The surface that this nanobody covers is formed by two helical stretches and the loops beside them, on a glucosamine/galactosamine-6-phosphate isomerase domain-containing protein from Planctomycetota. All structures here are computed, and every statement about binding is a prediction drawn from a modelled interface, not a measurement.

The target sequence is: MNVRRFDQIAALEEAVVGLLREHFEISLPGPHAVMLTGGRTPLGVYGRLADAPARPDDRLHVLVSDERHVPLGSPENNFGRIQPMIAAMGVDGARVMRVHTELGVEAAADRYHRELGRFLEGGGQITLGILGLGADGHVASLFSADDVAGGKGRYALAVRRGDGVDRVSVTRDLILKVARLVFVVAGAEKAEIAGKLADDPRSTTAGQVVEGVARVELWFSR

The starting nanobody, numbered sequentially and not by an antibody scheme, is: QVQLQESGGGLVQAGGSLRLSCTTSGLTISRYLLSWFRQAPGEEREFVGAINGASGSTDYADSVKGRFTISRDNAKNTFYLQMNSLKTEDTAVYYCAALNLFSGDTSLKGYYWGQGTQVTVSS

The predicted pose of the binder on its target:
Amino acid sequence: MNVRRFDQIAALEEAVVGLLREHFEISLPGPHAVMLTGGRTPLGVYGRLADAPARPDDRLHVLVSDERHVPLGSPENNFGRIQPMIAAMGVDGARVMRVHTELGVEAAADRYHRELGRFLEGGGQITLGILGLGADGHVASLFSADDVAGGKGRYALAVRRGDGVDRVSVTRDLILKVARLVFVVAGAEKAEIAGKLADDPRSTTAGQVVEGVARVELWFSR
Amino acid sequence: QVQLQESGGGLVQAGGSLRLSCTTSGLTISRYLLSWFRQAPGEEREFVGAINGASGSTDYADSVKGRFTISRDNAKNTFYLQMNSLKTEDTAVYYCAALNLFSGDTSLKGYYWGQGTQVTVSS
Repeated sequence: MNVRRFDQIAALEEAVVGLLREHFEISLPGPHAVMLTGGRTPLGVYGRLADAPARPDDRLHVLVSDERHVPLGSPENNFGRIQPMIAAMGVDGARVMRVHTELGVEAAADRYHRELGRFLEGGGQITLGILGLGADGHVASLFSADDVAGGKGRYALAVRRGDGVDRVSVTRDLILKVARLVFVVAGAEKAEIAGKLADDPRSTTAGQVVEGVARVELWFSR
Repeated sequence: QVQLQESGGGLVQAGGSLRLSCTTSGLTISRYLLSWFRQAPGEEREFVGAINGASGSTDYADSVKGRFTISRDNAKNTFYLQMNSLKTEDTAVYYCAALNLFSGDTSLKGYYWGQGTQVTVSS
């Protein structure tokens, strides 16, 4: 796995701003997309890009790696926190592939699956995906081997959390369609799991999920 | 410095209506989740509803859906809670609050808070 280390979180954020701007501004003849994720570090990046927005072509789509099954107005809803950056770029609503949490969690997952499927079947290309990494090694909202297995043959699935908020997650099948994946990982508490992902990826759910993606990078700051 | 101040509280009969305002300073509304909470005596602070200052998307507690509406006026740096069909159970101190949309801290400590305004619904 290609590893890039940063001395400070601010330097990581600046690099991710540059990365996202580059991919938002790629001009392609057909539909194309960037996969976005929630979390503390990406939120800082999205704020900077909301203040100085990229200028995409009229075929750029956006999607999220996962969503908490909470209302759009909740602080825990990933899309609600990302949407100001998307709006600042002028991305039309028809090109925003979000999880519709106003539906029941299974219906929301089914709708997201079909929407992602239509995008890909229409020749859509996901040029970049950014991902977080859980301290337990999870990626998106795929917490276990059962979650990964449950996603076979689908682009999105509902993940039930008996002790927490249910989720809708992209699957390994969707992640395998992404041309370039960058794990954005910050904090000393993430150093051990970042090391495992880098040196022994199959020891982590995240590493198992991304196995077979042509270009996977880990961008880490302590 | 960020400041929030509620106004419009008071005494109202059950079935009546009341409009609360929250005037903000030191923030750009379009970068914040703008929320109303309430607290009755002896109870914990309860979420009432929120509006995303950027998108205008709203969320409401089940207990107020269909009766309460949140709106915003970005030019005035103000957001509102329109309360209709009031019930005695709606009696509480109402707080406005703001959370930076790009902040990683979504706990109640991550919000900026107003001082509260009393709403009393008489039978």

At the outset, the binder's CDR3 makes backbone hydrogen bonds to target R81 and rests F102 against both helices. CDR1 pairs R31 with target D51, while CDR2 reaches from target P71 to P84.

The first step makes two CDR3 substitutions, S103Y and D105S. The backbone of S103 hydrogen-bonds to target R81, and D105 only grazes target R40. Predicted binding is much weaker, and the variant has no reliable placement on the target. A bulky tyrosine may disturb the backbone that meets the arginine, though the two changes cannot be separated.

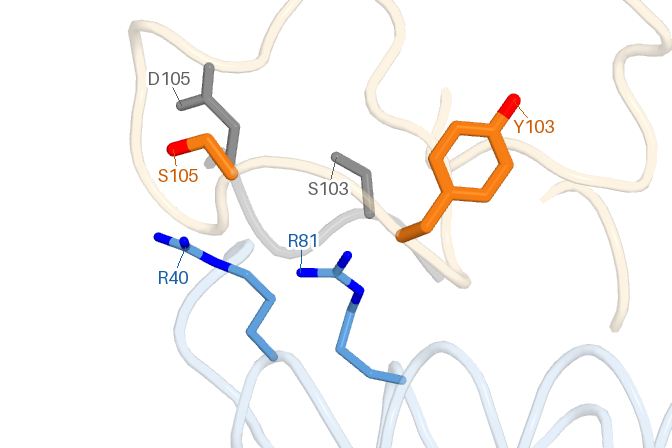
S103Y and D105S are shown with target R40 and R81, with old side chains in gray, new ones in orange and target residues in blue. Here and below, any dashes link polar atoms that lie close in one sampled model; the discussion ignores those that don't recur across predictions.

The next step, L101G, removes a CDR3 side chain. This leucine lies against target P84, and its backbone bonds to target R81. The variant ranks far lower, with no well-defined complex. Glycine keeps the backbone atoms needed for that bond, so the leucine side chain itself appears to matter, probably by covering the proline and restraining the loop.

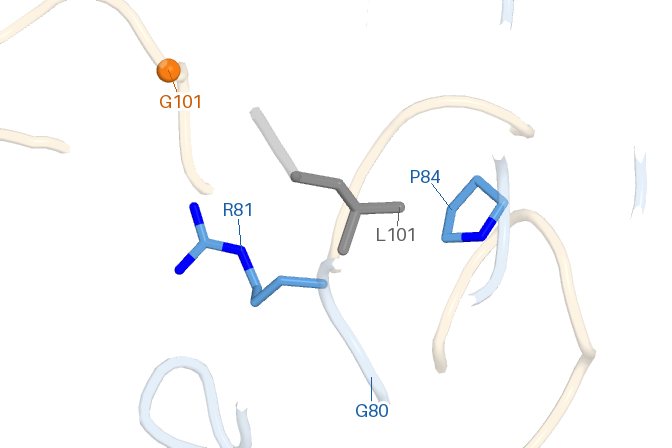
L101G is laid onto the earlier design's pose, beside target G80, R81 and P84.

Step three combines A50R and N52Y in CDR2 with L101Y. Binder A50 brushes target G73, N52 hydrogen-bonds to the backbone of target G80, and L101 meets target R81 and P84. The predicted effect is strongly negative, and the binding position becomes uncertain. Three larger side chains may be more than this close-fitting surface can accommodate.

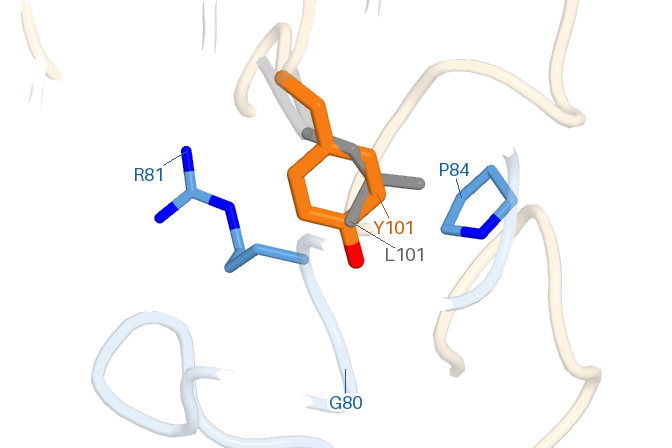
L101Y is superimposed on the earlier pose, with target G80, R81 and P84.

Step four pairs L101R with Y111W in CDR3. It puts a charge in place of the leucine at target R81 and P84, and enlarges a tyrosine that lightly touches target P75. A large predicted loss follows, leaving no dependable contacts to inspect. An arginine could be repelled by target R81 and lacks leucine's compact nonpolar shape, but the tryptophan may also contribute.

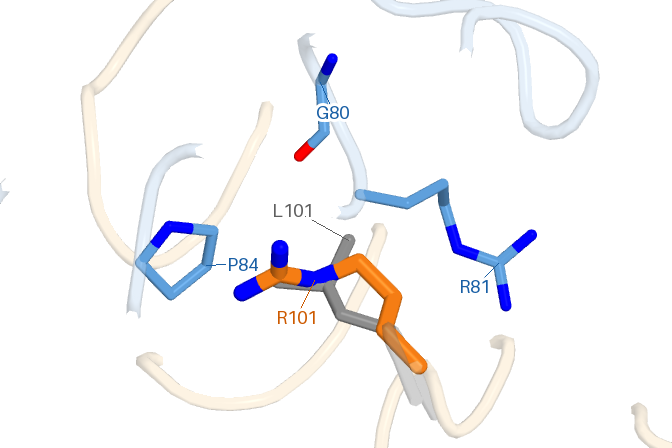
L101R is placed on the earlier pose, near target G80, R81 and P84.

In step five, R31I in CDR1 accompanies S103T and G110A in CDR3. R31 forms the salt bridge with target D51, S103 bonds through its backbone to target R81, and G110 has no lasting contact. This design ranks far below the start and finds no settled orientation. Isoleucine cannot keep the salt bridge, which is one plausible cost, and the other two substitutions could alter the shape of CDR3.

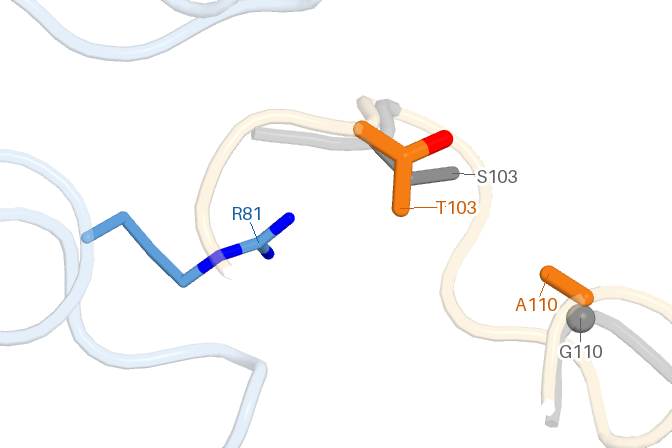
S103T and G110A are shown with target R81.

Step six introduces A54F in CDR2 with L101P and G104D in CDR3. A54 and L101 both rest on target P84, with L101 also bonded to target R81, while G104 skims target R40, L43 and R81. Predicted binding falls steeply, and no convincing complex emerges. Adding a proline and removing a glycine both restrict the backbone, so CDR3 may no longer adopt its binding shape.

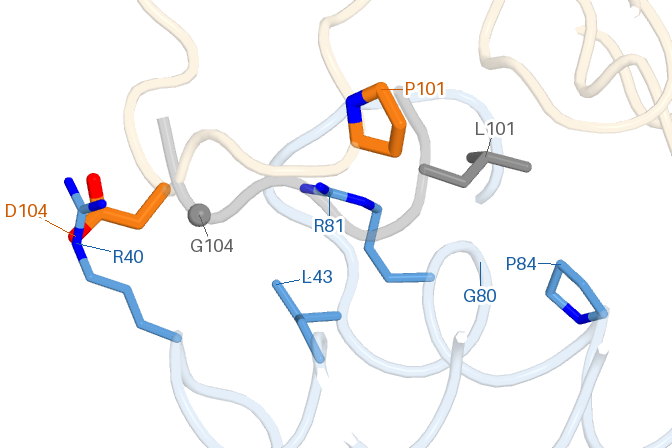
G104D and L101P are overlaid on the earlier pose, with target R40, L43, G80, R81 and P84.

Step seven is D105E alone, lengthening by one methylene the CDR3 acid that grazes target R40. It ranks higher and becomes the working design. The backbone of E105 now hydrogen-bonds to target R81, while binder T106 loses its hydrogen bond to target E76. Since the charge is unchanged and the new bond uses the main chain, the benefit probably comes from a small shift of the loop.

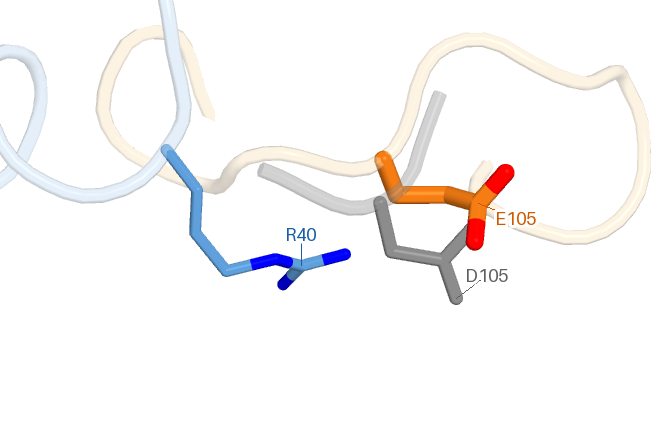
D105E is shown with target R40.

Step eight adds S55G and S57A in CDR2, together with L101P. In the working design, S55 lies against target Q83 and hydrogen-bonds to it, S57 has faint contact with target L72 and Q83, and L101 keeps its backbone bond to target R81. The result is a large predicted loss, with no trustworthy placement. Removing the S55 hydroxyl may matter, although the outcome also matches every earlier replacement of L101.

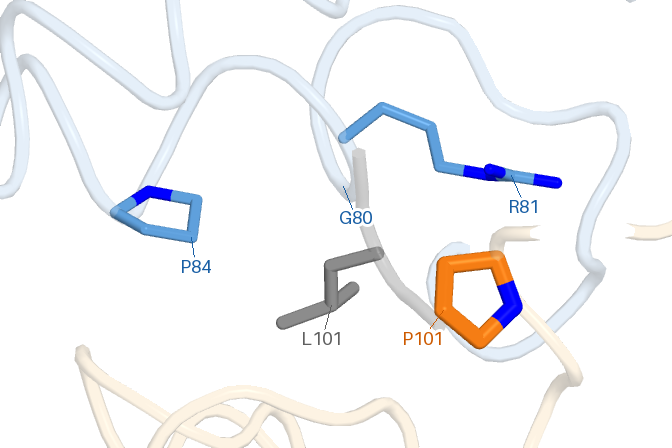
L101P is set onto the earlier pose, beside target G80, R81 and P84.

Step nine brings in two aromatic rings, L33F in CDR1 and S57Y in CDR2. L33 sits on target G73 and P75, whereas S57 scarcely reaches target L72 and Q83. Predicted binding is stronger, and both substitutions join E105 in the working design. F33 spans target G73, S74, P75 and R81, and Y57 leans on target L72. Packing is lost between binder S55 and target Q83, binder F102 and target A50, and binder T106 and target P75. Broader coverage of the target loop seems to outweigh these losses, but neither ring can be credited alone.

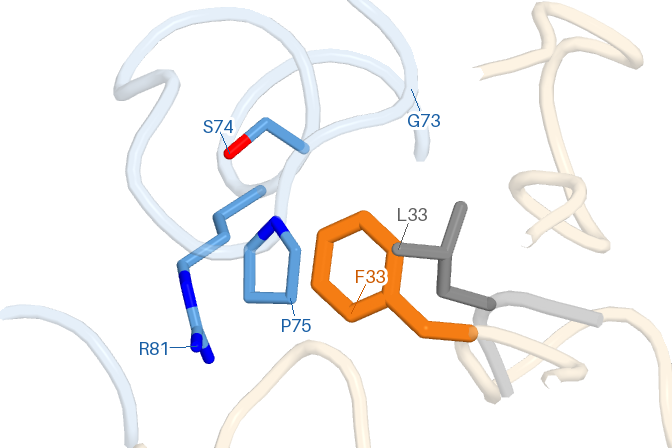
L33F is shown with target G73, S74, P75 and R81.

Step ten, E105D, restores the original aspartate where the glutamate by now has only marginal contact with target R81. Predicted binding is essentially unchanged, and the working design keeps E105. D105 makes no persistent contact, which suggests that the length of this acid matters little once F33 and Y57 are present.

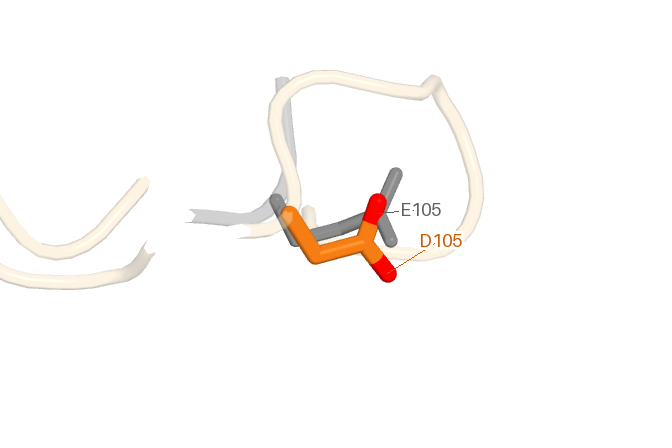
E105D is shown with no target residue close enough to be drawn.

Step eleven makes L99F and T106I in CDR3. L99 rests on target P75, and T106 in this working design again hydrogen-bonds to target E76. The variant ranks much lower. F99 reaches both target P75 and R81, but I106 merely brushes target R81. Losing a hydroxyl next to a carboxylate is a likely cost, and the larger ring could carry one of its own.

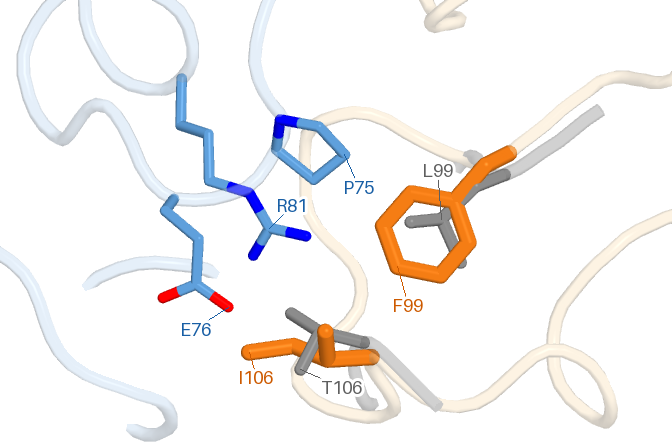
L99F and T106I are shown with target P75, E76 and R81.

Step twelve takes L99F by itself, replacing the leucine on target P75 while keeping binder T106. The predicted effect is again strongly negative. F99 still contacts the proline, but binder F33 loses target S74 and P75, and binder D59 loses its packing against target G73. Renewed contact between binder L101 and target P84 does not compensate. The phenylalanines at 33 and 99 appear to compete for room over the same proline.

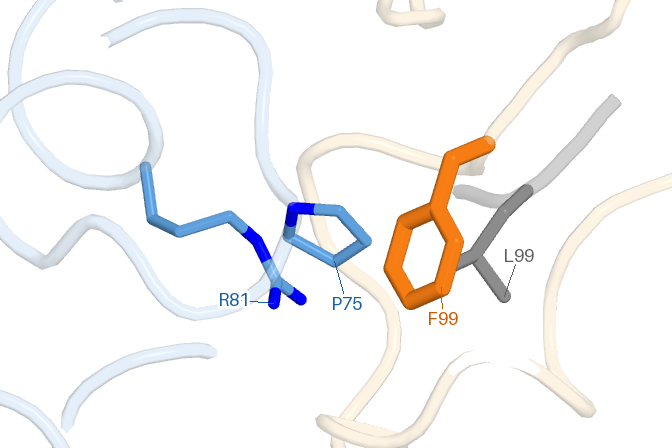
L99F is shown with target P75 and R81.

Step thirteen combines F33L, L99F and E105D. Beforehand, F33 covers target G73, S74, P75 and R81, L99 shares target P75, and E105 just reaches target R81. There is a predicted gain, and all three substitutions enter the working design. L33 returns to target G73 and P75, F99 lies against target P75 and R81, and D105 has no stable partner. In CDR2, A54 and S55 gain packing against target Q83 and Y57 extends to target F79, although D59 leaves target P71.

Because E105D alone is neutral in step ten, the likeliest explanation is the pairing of positions 33 and 99. The ring at 99 that is so costly alongside F33 seems to fit once a smaller leucine makes room.

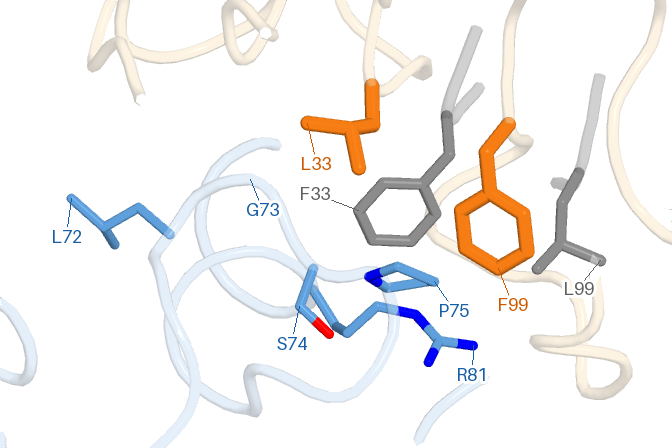
F33L and L99F are shown with target L72, G73, S74, P75 and R81.

Step fourteen introduces A54I in CDR2 and F102H in CDR3. A54 fits against target Q83 and P84, and F102 against target Y46, G47 and P84. Predicted binding is far weaker, and the nanobody cannot be placed with confidence. The smaller, more polar histidine probably suits this largely nonpolar patch poorly, and the branched isoleucine may crowd the helix. Either could account for the loss.

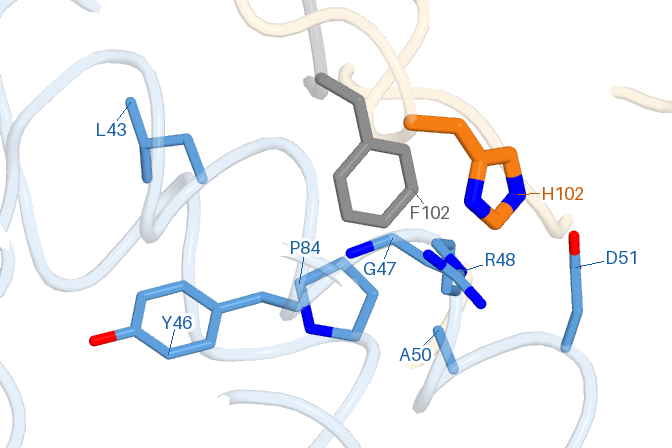
F102H is shown with target L43, Y46, G47, R48, A50, D51 and P84.

Step fifteen joins A50I and Y57F in CDR2 to G104P in CDR3. Binder A50 only just meets target G73, Y57 covers target L72 and F79, and G104 skims target R40, L43 and R81. The design ranks far lower. All three new side chains find partners on the target: I50 meets G73, F57 meets L72 and G73, and P104 meets R40. However, the ring at 57 no longer lies on target F79, and binder D59 loses both its packing against target G73 and its hydrogen bond to that residue's backbone. The new nonpolar contacts may thus displace a more valuable polar one, and proline may also strain CDR3.

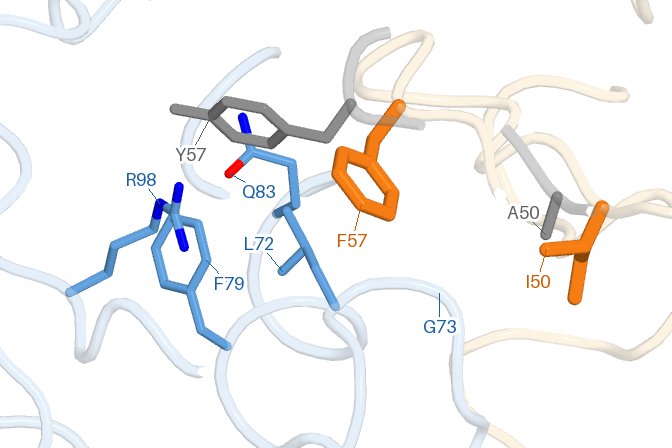
Y57F and A50I are shown with target L72, G73, F79, Q83 and R98.

Step sixteen, D59E, lengthens the CDR2 aspartate that lies against target G73 and hydrogen-bonds to its backbone. Predicted binding is weaker, and the working design keeps D59. E59 touches target P71 and G73 but lacks the hydrogen bond, probably because the extra methylene carries the carboxylate out of position.

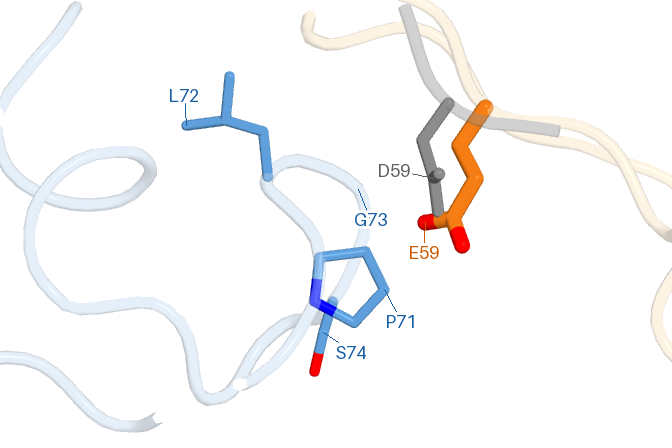
D59E is shown with target P71, L72, G73 and S74.

The best design overall is the one from step thirteen: QVQLQESGGGLVQAGGSLRLSCTTSGLTISRYLLSWFRQAPGEEREFVGAINGASGYTDYADSVKGRFTISRDNAKNTFYLQMNSLKTEDTAVYYCAAFNLFSGDTSLKGYYWGQGTQVTVSS

It ranks far above the start, and its interface is predicted with confidence. With positions 33 and 105 back at their original residues, it differs only by S57Y and L99F.

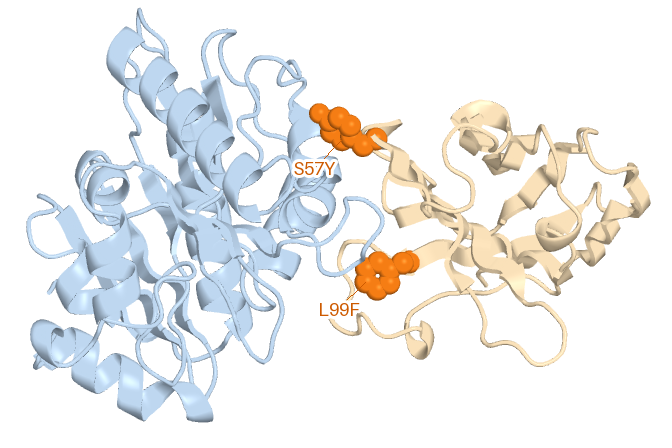
The whole final complex is shown with the target in pale blue, the binder in pale orange and the side chains that differ from the start as orange spheres.

On this target, the predictions favor a binder that offers backbone hydrogen bonds to target R81 from positions 101 and 103 and surrounds them with well-fitted nonpolar side chains. They favor leucine at 101 against target P84, phenylalanine at 99 paired with leucine at 33 over target P75, and the short aspartate at 59 for the backbone of target G73. On the less direct evidence of combined substitutions, they also favor tyrosine at 57 across target L72 and F79, phenylalanine at 102 between the helices, and small residues at 50, 54, 103 and 104. The same kind of evidence supports keeping binder R31, N52 and T106 as polar partners for target D51, G80 and E76, respectively. The changes to avoid are replacing binder L101, placing phenylalanines at both 33 and 99, and adding bulk at the expense of an existing hydrogen bond.